Engineer: The target is a bacterial adenylate kinase, with this sequence: MAYKLIFLGSPGAGKGTIAQKLAEHLQIPHISTGDIFRSNIKNRTPLGLQVESITSSGALVPDELTIALVQDRLQQHDASTGYILDGFPRTIPQAVALDNLASIDIAINFVVPQEVVIARLSGRLTCSGCGRGYHKIDFPPKTPNVCDICGNALITRKDDTMEAIQYRLTVYEKETAPLIQYYQEKHILANLNSNQNLENVFMELLQTLQQVNK

The starting minibinder is: MSKNSPKVIFEIPAVLSDEDIKELVKLFEKKVGDKLEGNVSKIDEEFSLLALIGEGLKNFTDEDFEELAKLAVKELGIKPELVKIISYRNR

This is the structural model for those sequences.
């Protein structure tokens, strides 16, 4: 089965983990904006050099350049039968441009209550040595602030402070609400309950995809 | 300052405020021993590109750049392998 998918969801919704799992399951690429930017800069493509120059000058990367990068990526052979877009589109102009580049089968919106997102992010801990993840409440270390694996200190991400989380959710609401409406009006939006364990979210996703008429 | 100044581009899986960038650049300047310019492009809700620019980087080895990456990891509180050096020009 080949699908051209868009994943939408708030920070902390878990869409990246599910995207990687689905990409492996369907044997289609997980195409994230991070991967596109990194690949083009590392390989010194004409578009990658433009991104490097813009970043170095402190300017914002314009929608036009992001659209060009995605267009170039979607023309690659491994994307010919399907893919999962993650982190693009982020704006209505990007969504409109994508419609001119590809026929998207479905946009999946990973739904999670805001209070659950706040709890997930605010309690998140990371081992400073080995990078193993913990949660203050849901998956605590055996010894407070000490990694079970390597014994190094556990730390809180700088962008997981309450102020940073609230800012990220505000940005998400501003950017994502219009996109949800856009794909709803095109009749290709499906809402996925992401307030479940990983296996149940993945099973609901597979059931949703089975209902897509191709 | 200059288009040809030594620089390194990091990919960082974190959202960085202007204040976060300023503090991180100060930490880098202390490590490098010279003034540096730090500029950020937000890629999406989870990832940023950080350009670190300055003459103090001109003789940096691959190992020196890896030490800067480790410093960012420690300061940002993220997994060690998640800050990536995606390009540099030190000459």
């Amino acid at each position: 089965m080949a699908y051209k998918l868009i994943f939408l969801g708030s920070p902390g919704a878990g869409k990246g983990t599910i995207a990687q799992k689905l990409a492996e399951h369907l044997q289609i690429p997980h195409i994230s904006t991070g991967d596109i930017f990194r690949s083009n800069i590392k390989n010194r493509t004409p578009l990658g050099l433009q991104v490097e120059s813009i970043t170095s000058s402190g300017a914002l990367v314009p929608d036009e350049l992001t659209i060009a990068l995605v267009q170039d990526r979607l023309q690659q052979h491994d994307a010919s039968t399907g893919y999962i877009l993650d982190g693009f589109p982020r704006t209505i102009p990007q969504a409109v441009a994508l419609d001119n580049l590809a026929s998207i089968d479905i946009a999946i919106n990973f739904v999670v209550p805001q209070e659950v997102v706040i709890a997930r992010l605010s309690g998140r801990l990371t081992c400073s040595g080995c990078g193993r993840g913990y949660h203050k409440i849901d998956f605590p270390p055996k010894t407070p602030n000490v990694c079970d694996i390597c014994g190094n200190a556990l730390i809180t991400r700088k962008d997981d402070t309450m102020e940073a989380i609230q800012y990220r959710l505000t940005v998400y609401e501003k950017e994502t609400a219009p996109l949800i409406q856009y794909y709803q009006e095109k009749h290709i939006l499906a809402n996925l309950n992401s307030n479940q364990n990983l296996e149940n979210v993945f099973m609901e996703l597979l059931q949703t995809l089975q209902q897509v008429n191709k | 300052m200059s288009k040809n100044s030594p620089k390194v581009i990091f990919e960082i899986p974190a959202v960085l405020s202007d204040e976060d960038i300023k503090e991180l650049v100060k930490l880098f300047e202390k490590k490098v021993g010279d003034k540096l310019e730090g500029n950020v492009s937000k890629i999406d809700e989870e990832f940023s590109l950080l350009a670190l620019i300055g003459e103090g980087l001109k003789n940096f080895t691959d190992e020196d750049f890896e030490e800067l990456a480790k410093l960012a990891v420690k300061e940002l509180g993220i997994k060690p392998e998640l800050v990536k050096i995606i390009s540099y020009r030190n000459r």

Where do they meet?

Analyst: The binder's strands lie against target helices bearing Thr33, Phe37, Arg38, Ile41, Glu52, Thr55 and Ser56, and reach target Arg90. Its loops and helices meet the target around Arg157 to Asp159. All structures and binding effects here are computed estimates, untested by experiment. Each variant alters the incumbent, the best binder so far, and is compared with it.

Engineer: What does p.Ile43Thr do to affinity?

Analyst: It sharply reduces predicted affinity. Binder Ile43, on strand 2, packs against target Thr33 and Phe37, and its backbone hydrogen-bonds to Arg90. With threonine, no reliable pose emerges. A smaller, polar side chain probably covers the aromatic ring poorly.

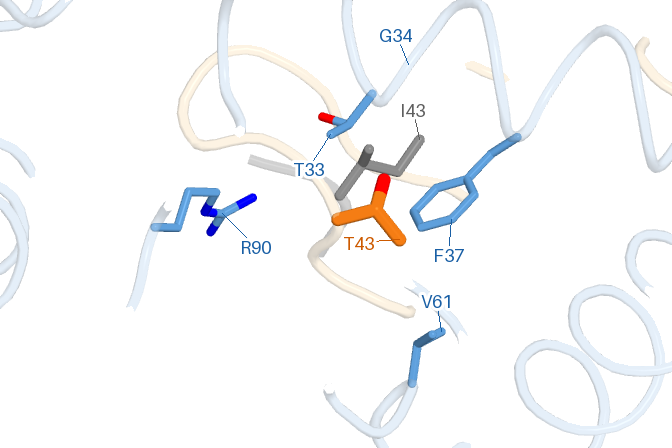
Replacement p.Ile43Thr near target Thr33, Phe37 and Arg90, with the old side chain gray, the new one orange and target residues blue. These views use one predicted model apiece and draw its polar contacts as dashes; the text goes by what most predictions agree on, which may be fewer bonds.

Engineer: Does p.Ile9His compromise binding?

Analyst: Yes, severely, by prediction. Binder Ile9, on strand 1, rests against target Glu52. Histidine keeps that contact and adds hydrogen bonds to target Thr55 and Ser56. These may not repay the cost of burying a polar ring.

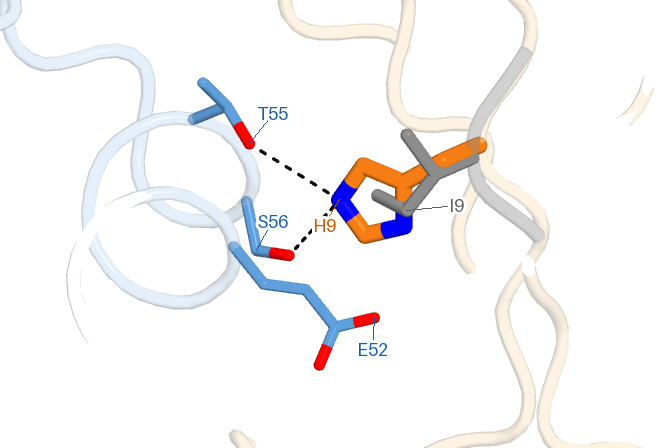
Replacement p.Ile9His beside target Glu52, Thr55 and Ser56.

Engineer: Is the p.Lys7His variant predicted to bind more strongly?

Analyst: No, it appears weaker. On strand 1, lysine packs against target Glu52 and hydrogen-bonds to Ser56; histidine swaps those roles. Binder Ser41 also loses target Thr55, so the rigid ring may disturb neighboring contacts.

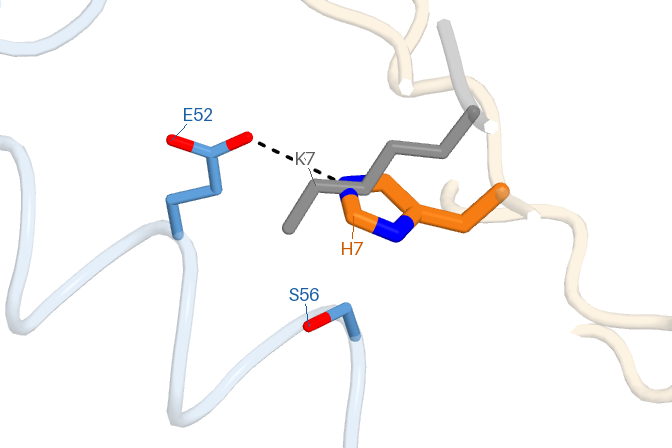
Replacement p.Lys7His beside target Glu52 and Ser56.

Engineer: Is p.Lys74Met/p.Leu76Lys/p.Ile85Ala expected to increase affinity?

Analyst: No; little change is expected, so the incumbent stays. On binder helix 2, Leu76 packs against target Lys158 and shares a backbone hydrogen bond with it, whereas lysine only grazes it. Position 74 remains peripheral, and 85, on strand 4, makes no lasting contact. Binder Val15 gains packing against target Asp159 and Ala164, perhaps compensating.

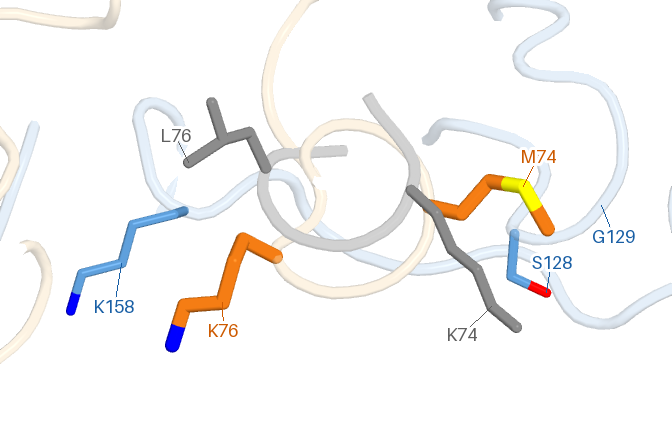
Replacements p.Leu76Lys and p.Lys74Met near target Ser128, Gly129 and Lys158.

Engineer: My colleague thinks p.Lys7Ser binds more poorly than the incumbent. Is that so?

Analyst: No, it is predicted to bind more strongly and becomes the incumbent. Serine gives up lysine's contacts with target Glu52 and Ser56. However, binder Lys84 now packs against target Ile41 and Glu52, and binder Ser41 hydrogen-bonds to target Ala59's backbone. Unlike histidine, a small residue may let its neighbors settle.

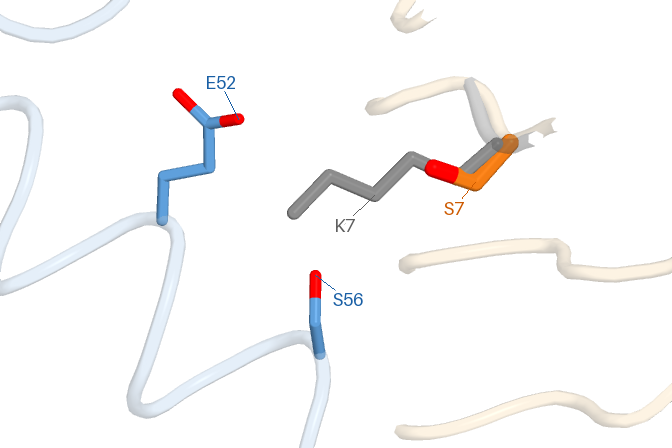
Replacement p.Lys7Ser near target Glu52 and Ser56.

Engineer: What does p.Lys79Tyr do to affinity?

Analyst: It leaves predicted affinity about level and is not kept. In this binder loop, lysine has no lasting contact, while tyrosine lies against target Thr126, Ile155 and Arg157. The contacts don't explain why that added packing brings no gain.

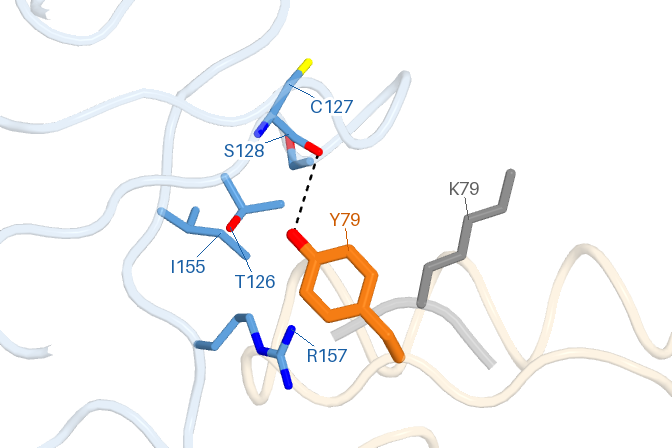
Replacement p.Lys79Tyr beside target Thr126, Ile155 and Arg157.

Engineer: Does p.Val73Pro/p.Ile78Gly/p.Val83Glu compromise binding?

Analyst: Yes, a large loss is predicted. Binder Val73, on helix 2, loses target Ser128. In the following loop, position 78 loses target Arg157, and 83 loses Arg38 and Ile41. The binder shifts. Proline may disrupt the helix while glycine and glutamate remove nonpolar surface, but their effects cannot be separated.

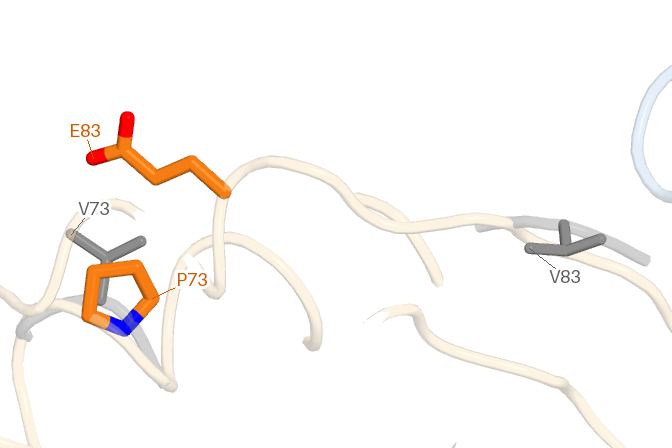
Replacements p.Val73Pro and p.Val83Glu, with the old binder laid onto the new pose and no target residue close enough to draw.

Engineer: Is the p.Ala14Gln/p.Ile43Gln/p.Lys84Ala variant predicted to bind more strongly?

Analyst: No, it appears weaker, and the pose moves. Binder loop position 14 still touches target Asp159, but Gln43 loses Thr33, Phe37 and Arg90. On strand 4, Ala84 gives up lysine's packing and its salt bridge to target Glu52. Either loss could matter.

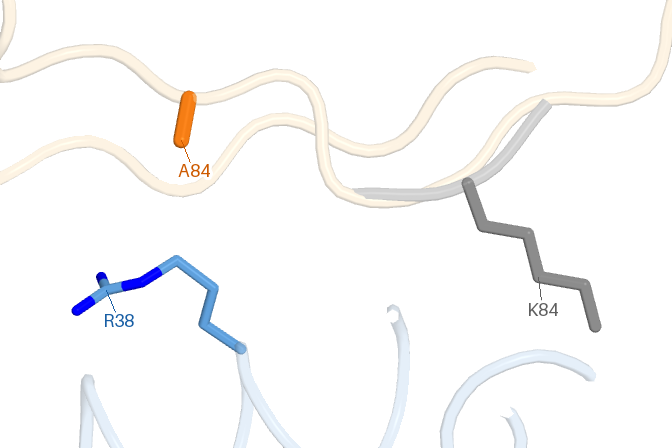
Replacement p.Lys84Ala near target Arg38, with the old binder laid onto the new pose.

Engineer: Is p.Val83His expected to increase affinity?

Analyst: No; a decrease is expected. Both side chains pack against target Arg38 and Ile41, but binder Pro13 and Ser41 lose hydrogen bonds to target Arg157 and Thr55. Compact, nonpolar valine may suit that isoleucine better than a larger polar ring does.

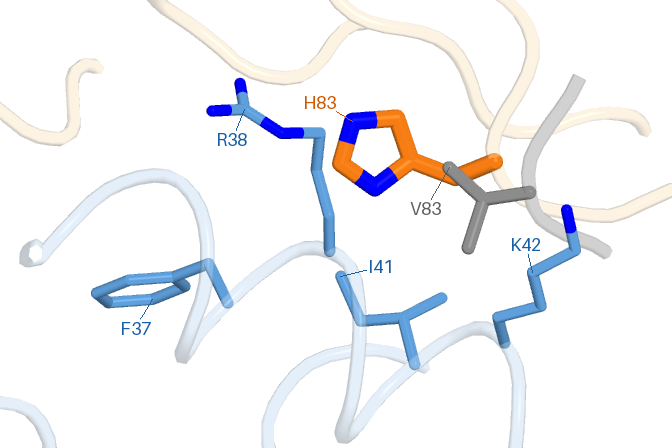
Replacement p.Val83His beside target Arg38 and Ile41.

Engineer: Does p.Asp44Thr bind more poorly, as my colleague suspects?

Analyst: Yes, the prediction agrees. Binder Asp44, on strand 2, hydrogen-bonds to target Thr33 and lies against Arg90. Threonine packs against both and Gly87, but the hydrogen bond goes and the pose shifts. Negative charge near the arginine probably helps.

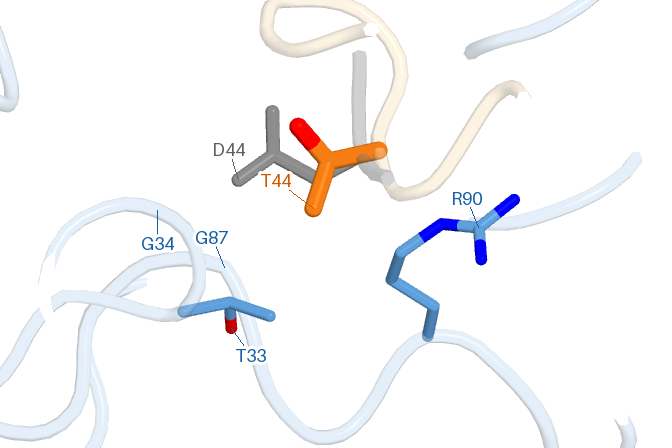
Replacement p.Asp44Thr among target Thr33, Gly87 and Arg90.

Engineer: What does p.Ile86Leu do to affinity?

Analyst: Predicted affinity hardly moves, so the incumbent stands. On strand 4, isoleucine touches target Glu52; leucine, in a shifted pose, meets Arg38, Ile41 and Lys42. Binder Asn39 and Ser41 lose hydrogen bonds to target Ser56 and Thr55, possibly cancelling the gain.

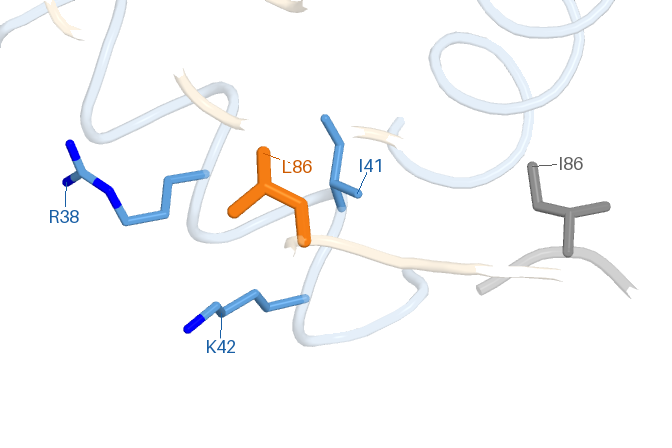
Replacement p.Ile86Leu beside target Arg38, Ile41 and Lys42, with the old binder laid onto the new pose.

Engineer: Does p.Ala14Leu/p.Glu46Gln/p.Ile86Val compromise binding?

Analyst: Yes, greatly, in the model. Binder Leu14 adds target Arg157 to its Asp159 contact, loop residue 46 loses faint contact with target Pro11 and Lys15, and Val86 trades target Glu52 for Ile41. The pose shifts, but these contacts don't explain so large a loss.

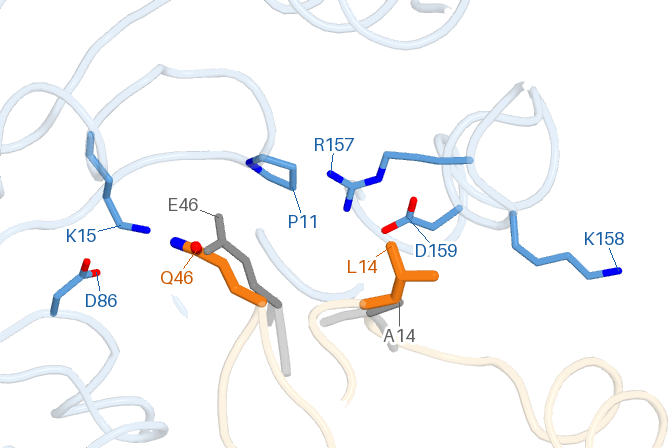
Replacements p.Ala14Leu and p.Glu46Gln near target Pro11, Lys15, Arg157 and Asp159.

Engineer: Is the p.Ala14His/p.Asp44Tyr/p.Lys74Thr variant predicted to bind more strongly?

Analyst: No, it appears far weaker. Binder position 14 moves from target Asp159 to Tyr167 and Arg168. Tyr44 still hydrogen-bonds to target Thr33 and adds Phe37, but lacks aspartate's charge beside Arg90. Thr74 makes no lasting contact. The two new rings may force the accompanying shift in pose, though neither is tested alone.

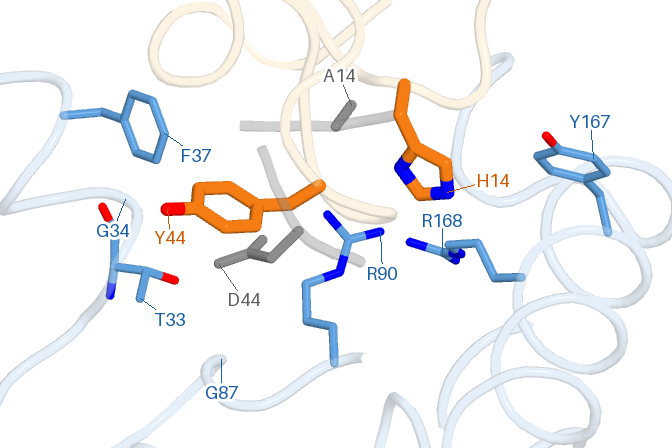
Replacements p.Asp44Tyr and p.Ala14His near target Thr33, Phe37, Arg90, Tyr167 and Arg168.

Engineer: Is p.Glu45Arg expected to increase affinity?

Analyst: No; a large decrease is expected. Binder loop residue Glu45 sits near target Glu175, so charge reversal looks attractive. Yet arginine packs against target Tyr172 instead, the pose shifts, and binder Asp44 loses its hydrogen bond to target Thr33. Positive charge may be unwelcome near target Arg90.

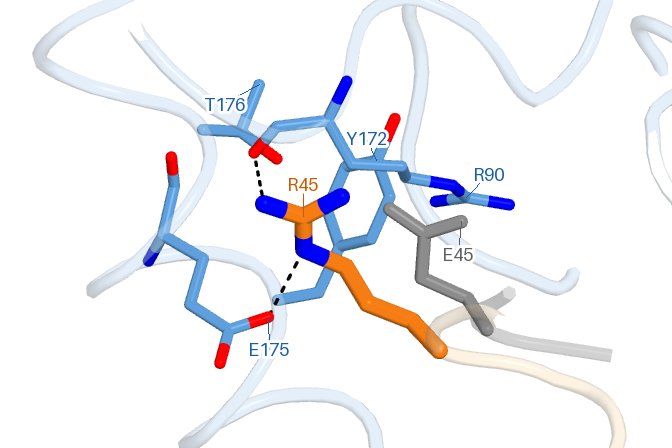
Replacement p.Glu45Arg near target Arg90, Tyr172 and Glu175.

Engineer: My colleague expects poorer binding from p.Glu11Asp/p.Ala14Ser/p.Lys74Thr. Do you?

Analyst: No, predicted binding is comparable, and the incumbent remains. On binder strand 1, Asp11 preserves the salt bridge to target Arg38. Ser14 leaves target Asp159 and just brushes Tyr167, while Thr74 drops only marginal contacts. Conserving charge and small size may explain the tolerance.

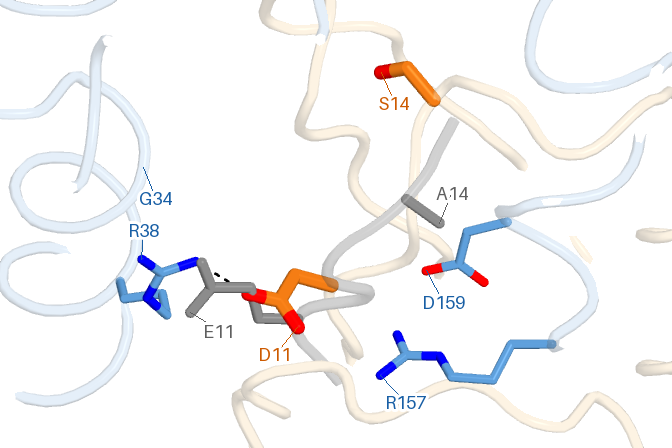
Replacements p.Glu11Asp and p.Ala14Ser near target Arg38, Arg157 and Asp159.

Engineer: What does p.Glu11Arg/p.Glu46Arg/p.Glu75Arg do to affinity?

Analyst: It reduces predicted affinity drastically, leaving no dependable pose. Binder Glu11 pairs with target Arg38, Glu46 grazes Lys15, and Glu75, on helix 2, grazes Ile155. Three charge reversals probably repel this arginine- and lysine-rich site, although no single one can be blamed.

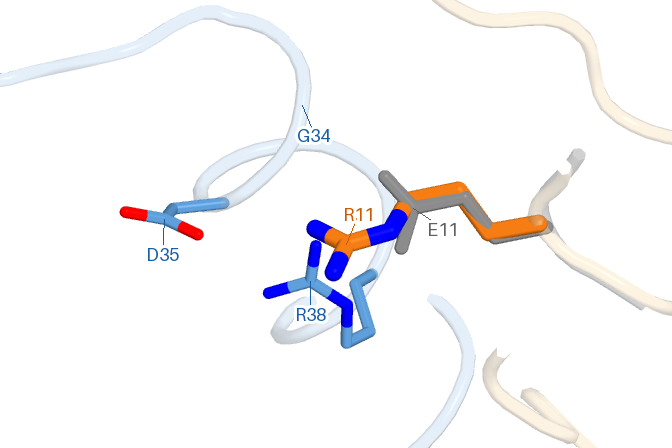
Replacement p.Glu11Arg near target Gly34, Asp35 and Arg38, with the variant laid onto the earlier pose.

Engineer: Does p.Ile9Phe/p.Lys79Tyr/p.Ile86Leu compromise binding?

Analyst: No, it is a predicted improvement and becomes the incumbent. Binder Phe9 packs against target Glu52, where isoleucine only skims nearby residues. Leu86 trades target Glu52 for Arg38, Ile41 and Lys42. In the shifted pose, Tyr79, replacing an unengaged lysine, hydrogen-bonds to target Thr126 and Asp160 and packs against Arg157 and Asp159. Tyr79 and Leu86 are each neutral alone, so the gain may come from Phe9 or from the combination.

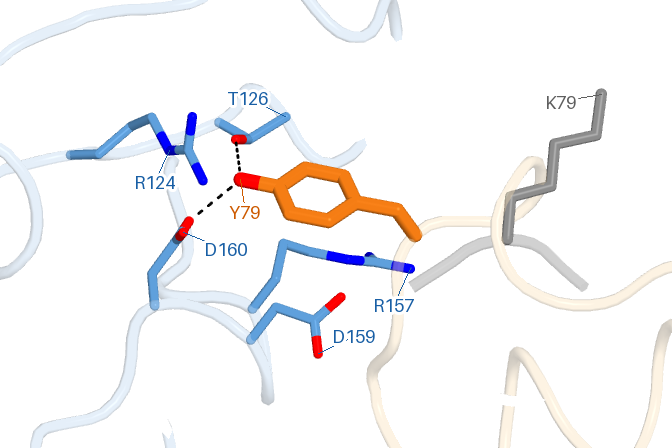
Replacement p.Lys79Tyr among target Thr126, Arg157, Asp159 and Asp160.

Engineer: Is the p.Tyr79Val variant predicted to bind more strongly?

Analyst: No, it appears weaker. Valine retains only packing against target Arg157, losing both hydrogen bonds. The pose shifts, and binder Leu86 leaves target Ile41 and Lys42. In this setting, tyrosine's reach and hydroxyl seem to matter.

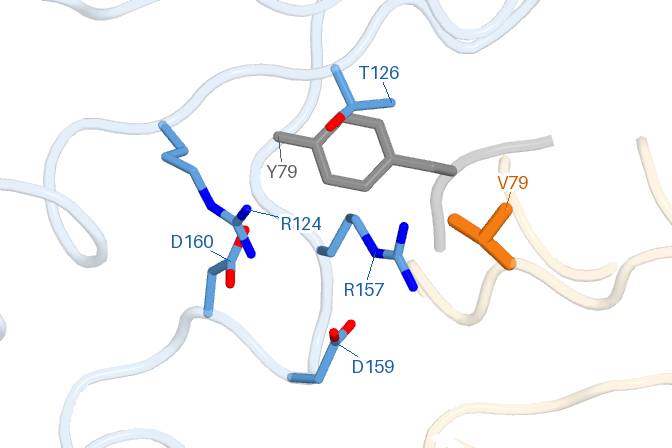
Replacement p.Tyr79Val near target Thr126, Arg157 and Asp160.

Engineer: Which design is best overall?

Analyst: The one carrying p.Lys7Ser/p.Ile9Phe/p.Lys79Tyr/p.Ile86Leu. It is predicted to bind far better than the start, with a confidently modeled interface. Its sequence is: MSKNSPSVFFEIPAVLSDEDIKELVKLFEKKVGDKLEGNVSKIDEEFSLLALIGEGLKNFTDEDFEELAKLAVKELGIYPELVKILSYRNR

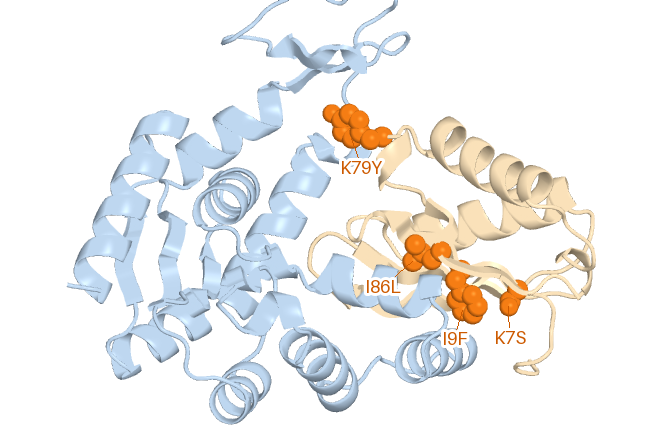
The final complex, with the target pale blue, the binder pale orange and side chains differing from the start as orange spheres.

Engineer: What does this target want from a binder?

Analyst: The predictions favor nonpolar packing on its helices: binder Ile43 against target Phe37, compact Val83, and Leu86 against Arg38, Ile41 and Lys42. They favor small serine at binder position 7 and, in combination with Leu86, Phe9 against target Glu52 and Tyr79 bridging target Thr126 and Asp160. They also favor an acid at binder position 11 for target Arg38, with Asp44 and Glu45 retained.

They disfavor histidine at binder positions 7, 9 and 83, polar residues at 43, and exchanging the binder's glutamates for arginine. Bulk at 14 is suspect, though seen only in combinations. Extra contacts alone do not ensure stronger predicted binding, since a replacement can cost contacts elsewhere.